# Designing a nanobody against an anti-sigma factor antagonist

The target is an anti-sigma factor antagonist from Bacillota.

Target sequence: MENGANYKVRGTVLYALMPKEVDHHSSQEMKLGIAEARGKRKVTRLVFDFSKTDFMDSSGIGMILGRYKEMAAVGGEVFVKDASPRVKKILEMSGIYRIVQSWDGQNEERGR

Starting nanobody, numbered sequentially along the chain: EVQLVESGGGLVQAGGSLRLSCVASGINLGNRLMAWYRQPPGNERDWVATIVDDFTLYADSVKGRFTVSRDNAKNTLYLQMNSLEPEDTATYYCWDAEHFIWGQGTLVTVSS

Folding the sequences together gives this model.
């Protein structure tokens, strides 16, 4: 938790504050942390917050895809917030934006 | 030196099939994110498919017709293209997310 991801639920929105580096190790920890948070509360929207993230490799994309499939199975949605240009590039070139959405302040107010 | 070499393109009638290959050298494909893109004549390069770990994603225009896979023993990425349409005519490229590199491309022409 100290140097890893942090999780916060507001209503039915789970915010996952991503670590500075999203790699194989941190991605495995995040799988467990997100599962735990979802087990405690009904979550209809999952937001990956990249505001502190300097780097993400392809294991991070795999972690996000796994969570998308889990959320989609219950009619939920997945969002990305505050990706730096470097992180945004791998998100864009992976095609992941076809299934996840950008999160902004209007999403918080209106739910979409 | 990391290199990606695409092959398997050619001329095919609408409704036909082709299998594209992308042989990697200087890296092991493993579970890393790889993607297929295509560039139709006179147009921008468009995302086609992504594979990472055991997840696959497809552009809506090819879903159900194209299948991405890999054979790590041969260090080769594949794109199986079925039910080809004239709109699938393009130069197809494979892409490695870790190094942000492209192959030279292989031309697919689908005639009506």
């Amino acid at each position: 938790m100290e140097n890893g991801a942090n999780y916060k639920v507001r209503g039915t929105v789970l915010y996952a504050l991503m670590p500075k580096e999203v790699d194989h190790h941190s991605s495995q920890e995040m799988k467990l942390g997100i599962a735990e948070a979802r087990g405690k509360r009904k979550v209809t929207r999952l937001v990956f917050d990249f505001s502190k993230t300097d780097f993400m490799d392809s294991s991070g994309i795999g972690m996000i895809l796994g969570r998308y499939k889990e959320m989609a199975a219950v009619g939920g949605e997945v969002f990305v917030k505050d990706a730096s240009p470097r992180v945004k590039k791998i998100l864009e070139m992976s095609g992941i934006y076809r299934i996840v959405q950008s999160w902004d302040g209007q999403n918080e107010e209106r739910g979409r | 030196e990391v290199q990606l070499v695409e092959s398997g393109g050619g001329l095919v009638q609408a409704g036909g099939s082709l299998r594209l290959s992308c042989v990697a050298s200087g890296i092991n494909l493993g579970n890393r994110l790889m993607a297929w893109y295509r560039q139709p004549p006179g147009n921008e390069r468009d995302w086609v498919a992504t594979i990472v770990d055991d997840f696959t994603l497809y552009a809506d225009s090819v879903k159900g017709r194209f299948t991405v896979s890999r054979d790590n023993a041969k260090n080769t990425l594949y794109l199986q293209m079925n039910s080809l349409e004239p709109e699938d005519t393009a130069t197809y490229y494979c892409w490695d997310a870790e190094h942000f590199i492209w192959g030279q491309g292989t031309l697919v022409t689908v005639s009506s």

All structures here are models, and every statement about binding is a prediction computed from them, not a measurement.

## The CDR loops against the target's helices

What happens if the nanobody takes V to T at position 52 in CDR2 and A to F at position 97 in CDR3? The variant ranks far lower. V52 rests against the target's G62 and A97 grazes its I90, but after the change the model cannot place the binder reliably. Either a new hydroxyl or a bulky ring could be responsible.

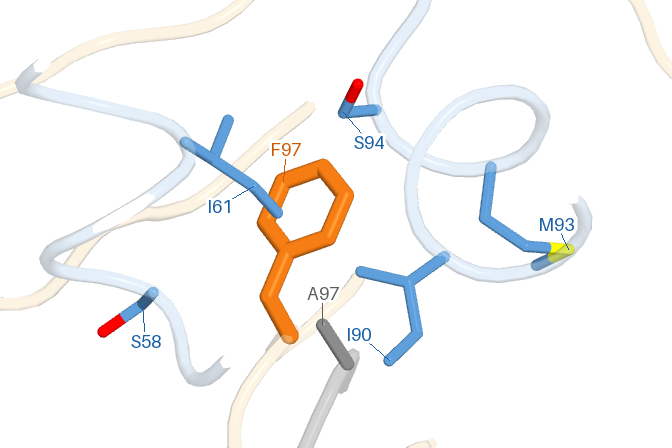
A to F at position 97 near target I61, I90 and M93, with the old side chain gray, the new one orange and target residues blue. Here and below, any dashes link polar atoms that lie close in one sampled model; the text goes by what most predictions agree on, which may be fewer bonds.

How about R to K at position 32 in CDR1, with F to M at position 55 in CDR2? Predicted binding is improved, and this variant becomes the parent sequence. Either residue at 32 only brushes target S58. Methionine keeps the ring's contacts with target L65, G66 and K69 and adds G62, although binder L57 leaves L65. A flexible chain may follow this glycine-bearing helix more closely.

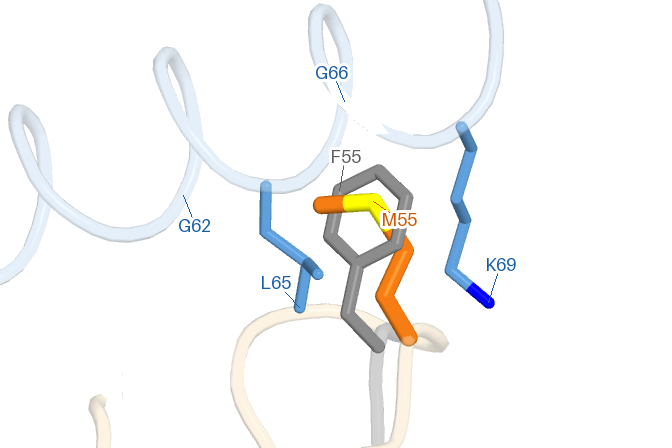
F to M at position 55, with target G62, L65, G66 and K69.

Does pairing T to F at position 56 with A to E at position 59, both in CDR2, make a difference? Predicted binding is essentially unchanged, so the parent sequence stays. F56 gains a hydrogen bond to target K69 through its backbone, which needs no ring. E59, like alanine, only skims target R98 and forms no salt bridge.

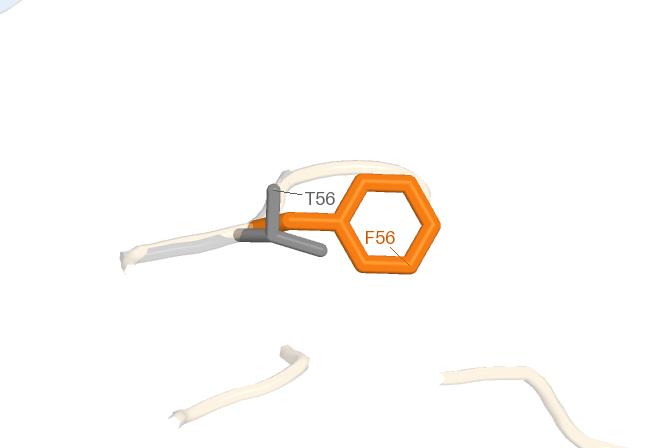
T to F at position 56, with no target residue near enough to draw.

What if K to L at position 32 accompanies V to T at position 52? Predicted binding is sharply reduced. The light touch of K32 on target S58 and the fit of V52 against G62 give way to an uncertain placement. Both variants with T52 behave this way, suggesting that a polar group suits this spot poorly, though it is never tested alone.

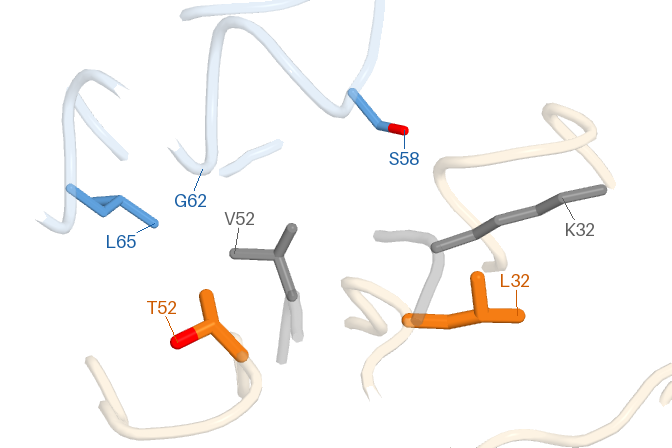
V to T at position 52 and K to L at position 32, with target S58, G62 and L65.

## Position 55 and the helix around target L65

Where does M to S at position 55, plus F to I at position 100 in CDR3, leave the design? It ranks far lower. Serine keeps only L65 of the target residues that methionine covers, and isoleucine loses the ring's hold on target K89 and M93. Binder T56 gains a backbone hydrogen bond to K69, but two nonpolar patches have shrunk.

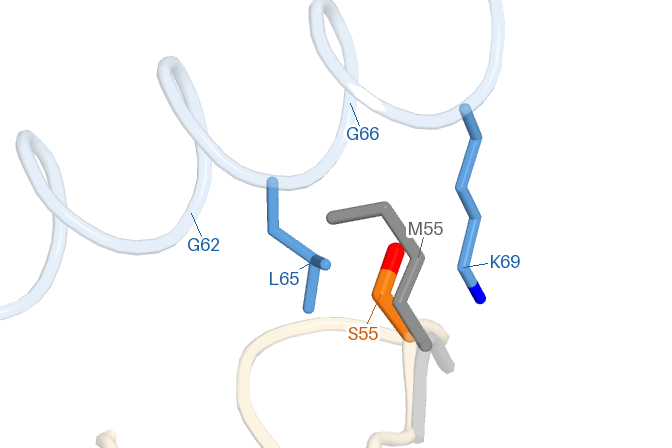
M to S at position 55, with target G62, L65, G66 and K69.

And M to Y at position 55, with F to S at position 100? Predicted binding is reduced. Tyrosine lies against target L65 and G66 but misses G62 and K69, while serine makes no lasting contact. The T56 bond to K69 appears again and binder L57 regains L65, apparently without making up the difference.

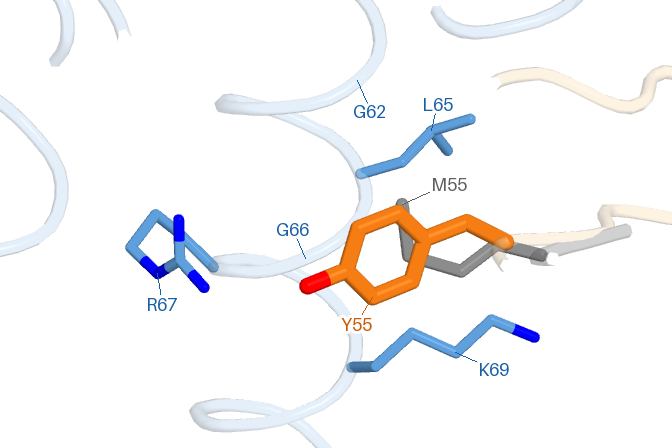
M to Y at position 55, with target G62, L65, G66, R67 and K69.

What comes of G to S at position 30 in CDR1, together with M to F at position 55? This variant ranks lower. Position 30 has no steady contact either way, while phenylalanine gives up target G62 and binder L57 returns to L65. That hints at a preference for methionine over phenylalanine, although losing glycine could also affect the loop's shape.

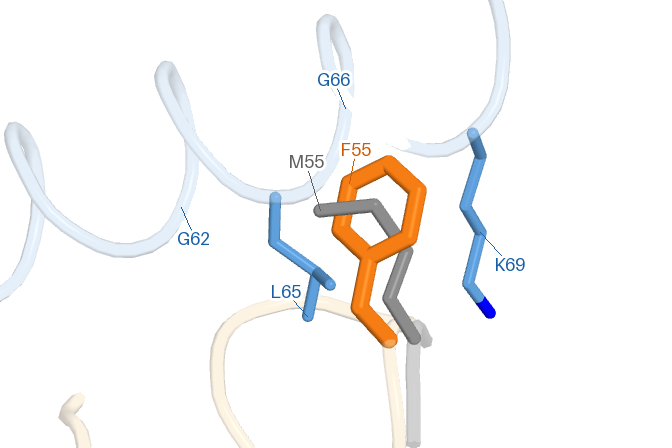
M to F at position 55, with target G62, L65, G66 and K69.

## CDR3 beside target S58 and M93

Does a single mutation, E to D at position 98, matter? It improves predicted binding and is carried into the parent sequence. Glutamate has no steady partner, whereas the shorter aspartate hydrogen-bonds to both the backbone and side chain of target S58. These bonds seem to outweigh the like charge of nearby target D57. Binder L57 also regains target L65.

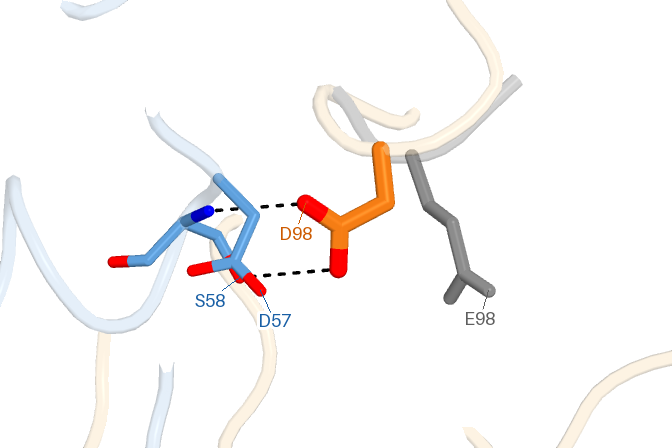
E to D at position 98, with target D57 and S58.

How does the design respond to L to I at position 57 in CDR2 and D to W at position 98? Its rank falls a long way. Isoleucine still meets target L65 and I99, but tryptophan only grazes target D57 and S58. The lost hydrogen bonds are the likelier cause. This happens despite a new salt bridge from binder D46 to target R98 and a backbone bond from T56 to K69.

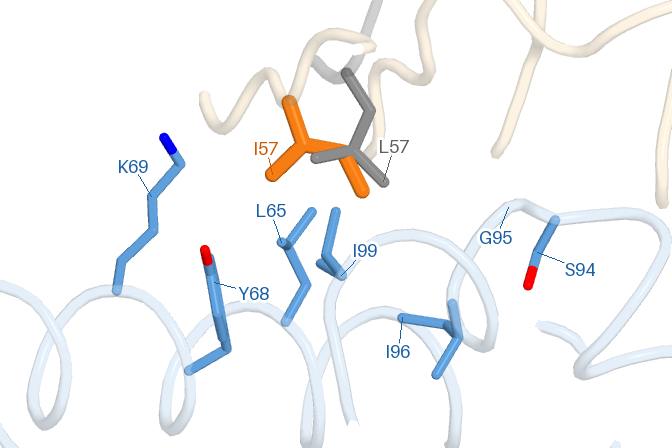
L to I at position 57, with target residues including L65, I96 and I99.

What about F to M at position 100 alone? The variant ranks about level with the parent sequence and is not kept. Phenylalanine sits against target K89, I90 and M93, and methionine reaches the same residues more lightly. A long nonpolar chain appears sufficient here.

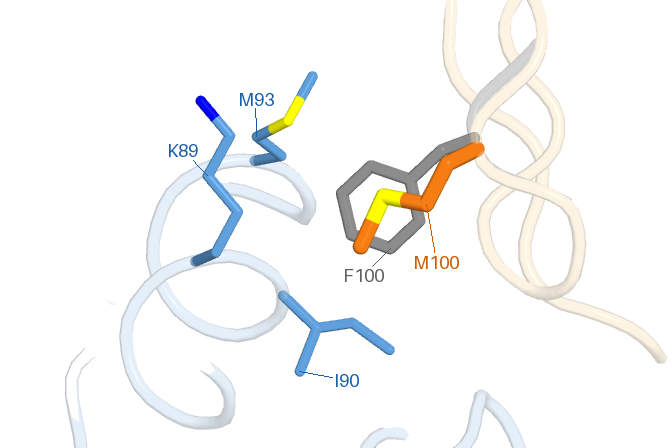
F to M at position 100, with target K89, I90 and M93.

Suppose T to V at position 56 joins D to N at position 98: what then? Predicted binding is greatly reduced. Valine brushes target K69 just as threonine does. Asparagine keeps the hydrogen bonds to target S58 and removes the like-charge pairing with D57, while binder L57 slips off L65. These contacts do not explain so large a drop.

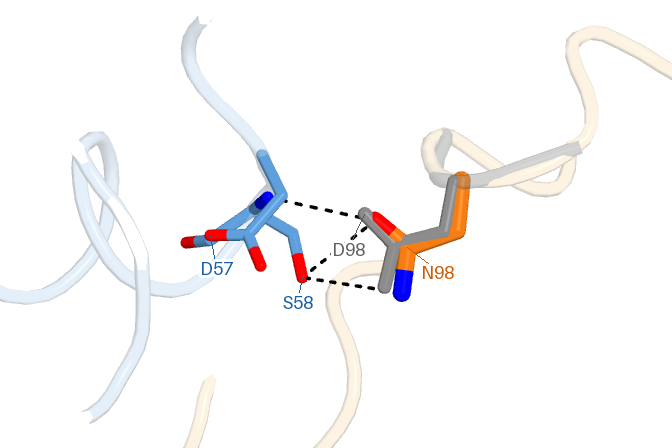
D to N at position 98, with target D57 and S58.

What follows from D to R at position 98 with F to Q at position 100? The result ranks far below the parent sequence. Neither new residue holds a steady contact, so the bonds to target S58 and the cover over K89, I90 and M93 disappear together. Binder L33 also loses target S94. Arginine finds no salt bridge, even with target D57 nearby.

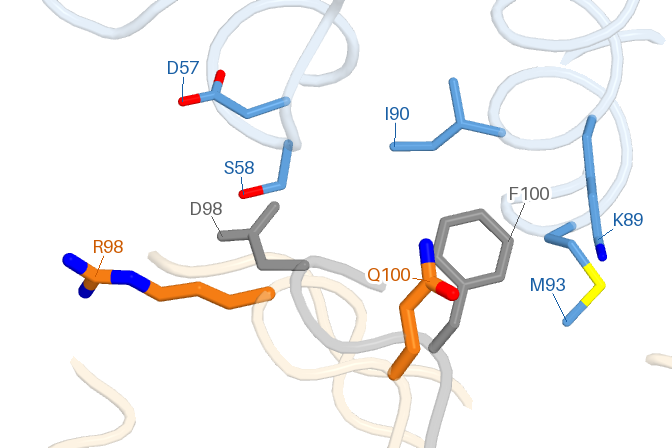
F to Q at position 100 and D to R at position 98, with target D57, S58, K89, I90 and M93.

## The surface around target I61, L65 and S94

How does L to R at position 33 in CDR1 fare alongside L to I at position 57? Predicted binding is much reduced. L33 normally nestles against target S58, I61 and S94, and L57 against L65 and I99, but now no dependable arrangement emerges. Since I57 keeps its contacts in an earlier variant, the charge introduced beside I61 is the stronger suspect.

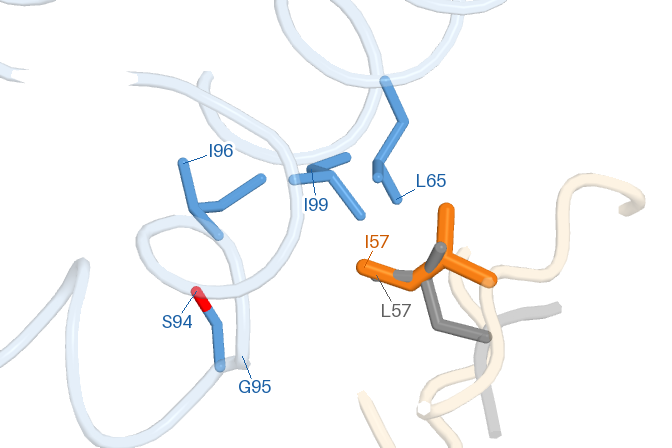
L to I at position 57, with target L65, S94, G95, I96 and I99.

What is the effect of D to E at position 53 in CDR2 and A to M at position 97? The variant ranks higher and becomes the parent sequence. E53 only skims target K31 and G62. Where alanine scarcely reaches the target, methionine lies across its D57, S58, I61 and I90, plausibly filling spare room, though the two mutations are not separated. Elsewhere, binder Y58 gains a backbone hydrogen bond to target R98, W47 leaves target S94, and binder D98 no longer crowds target D57.

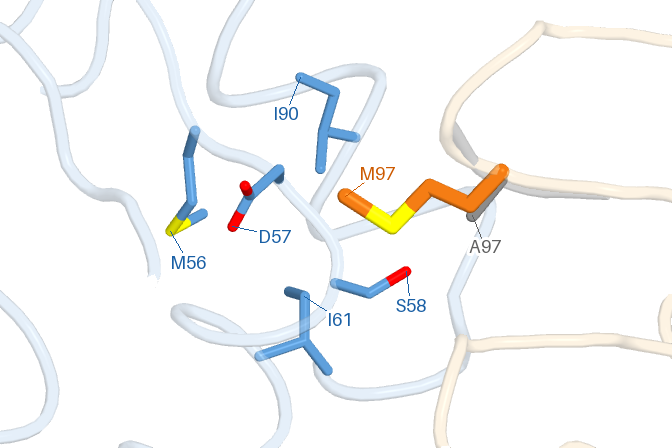
A to M at position 97, with target M56, D57, S58, I61 and I90.

What if L to I at position 33 comes with T to N at position 50 in CDR2? Predicted binding drops steeply. In the parent sequence, L33 fills the space by target I61 and makes a backbone hydrogen bond to S58, while T50 bonds to the backbone of target S94. The variant has no trustworthy placement. Its chemistry is similar, so altered shape may be to blame.

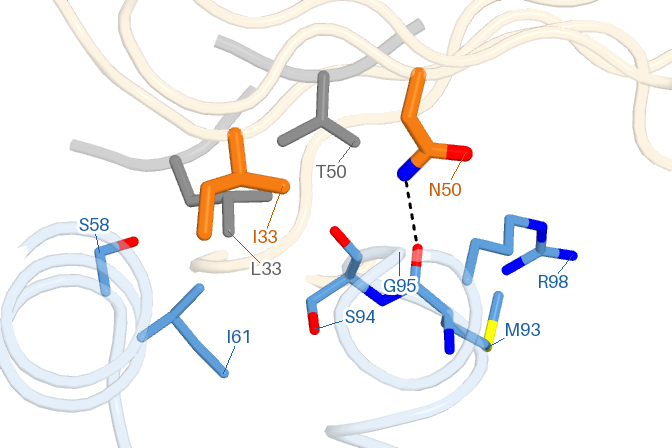
L to I at position 33 and T to N at position 50, with target residues including S58, I61 and S94.

How does M to Y at position 55 do by itself? Predicted binding is about unchanged, and methionine stays. Tyrosine misses target G62 but covers L65, G66 and K69. A ring is therefore tolerated in this background, which suggests that S100 accounts for the earlier decline with Y55.

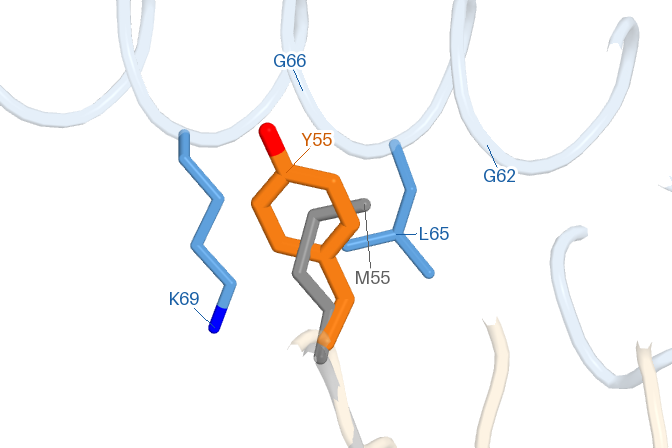
M to Y at position 55, with target G62, L65, G66 and K69.

And T to M at position 50 alone? The rank holds roughly steady, and the parent sequence is retained. Methionine trades the hydrogen bond to the backbone of target S94 for contact with L65. Framework W47 takes over that bond, perhaps compensating, while binder Y37 loosens against target M93 and binder D98 again nears target D57.

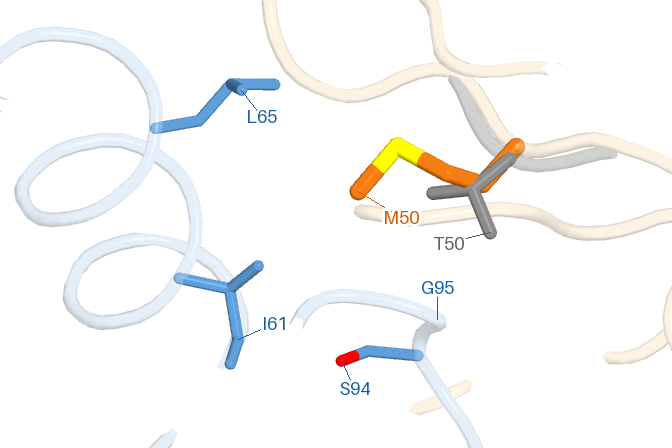
T to M at position 50, with target I61, L65, S94 and G95.

What do L to H at position 33 and W to M at position 95 in CDR3 bring? The variant ranks far lower. M95 still contacts target M93, but histidine only brushes target S58 and S59, losing leucine's backbone bond and its fit against I61 and S94. Binder Y58 and D60 release target R98, and M97 leaves target D57, suggesting a wider shift of the interface.

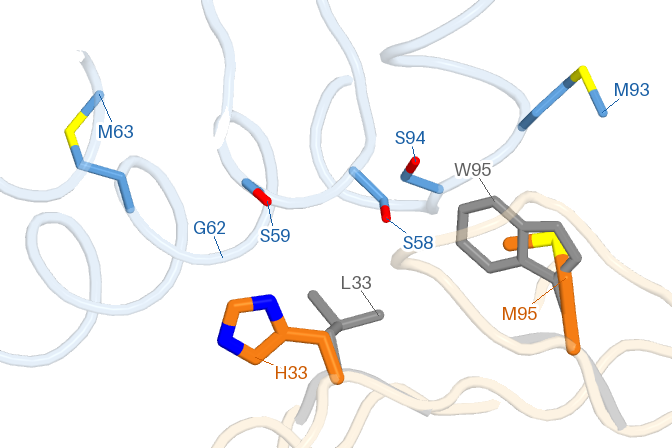
L to H at position 33 and W to M at position 95 near target S58, M93 and S94, with the old binder overlaid on the new pose.

## What the target asks of a binder

The best design carries K32, E53, M55, M97 and D98. It ranks far above the starting nanobody, and its interface is modelled with confidence.

Final sequence: EVQLVESGGGLVQAGGSLRLSCVASGINLGNKLMAWYRQPPGNERDWVATIVEDMTLYADSVKGRFTVSRDNAKNTLYLQMNSLEPEDTATYYCWDMDHFIWGQGTLVTVSS

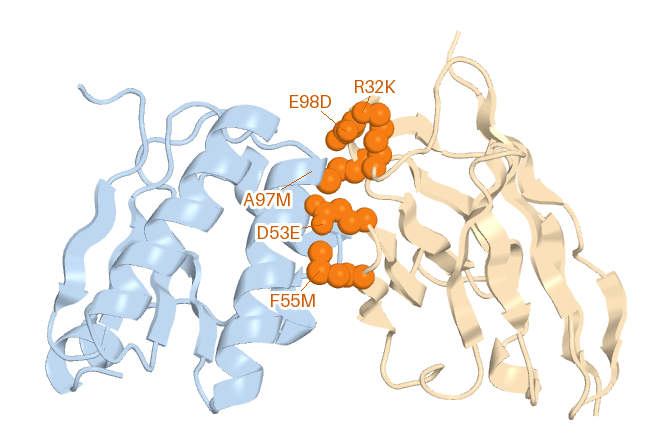
The final complex, with the target pale blue, the binder pale orange and side chains that differ from the start as orange spheres.

The predictions favor nonpolar cover over the target's helices. Binder L33 and M97 meet target I61, while V52, M55 and L57 line the helix from G62 to K69. Binder Y37, W95, F100 and W102 gather around target M93. Positions 55 and 100 appear to want a sizeable, largely nonpolar side chain, with tyrosine tolerated at 55 and methionine at 100.

Among polar contacts, the clearest preference is aspartate at binder position 98, hydrogen-bonded to target S58. Binder Y58 and D60 hold target R98 through a backbone bond and a salt bridge, while the T50 bond to target S94 is replaceable.

The predictions argue against replacing L33 or D98, putting threonine at 52, or using serine at 55 or a short or polar residue at 100. These warnings come from paired mutations, so the blame on any single residue remains an inference.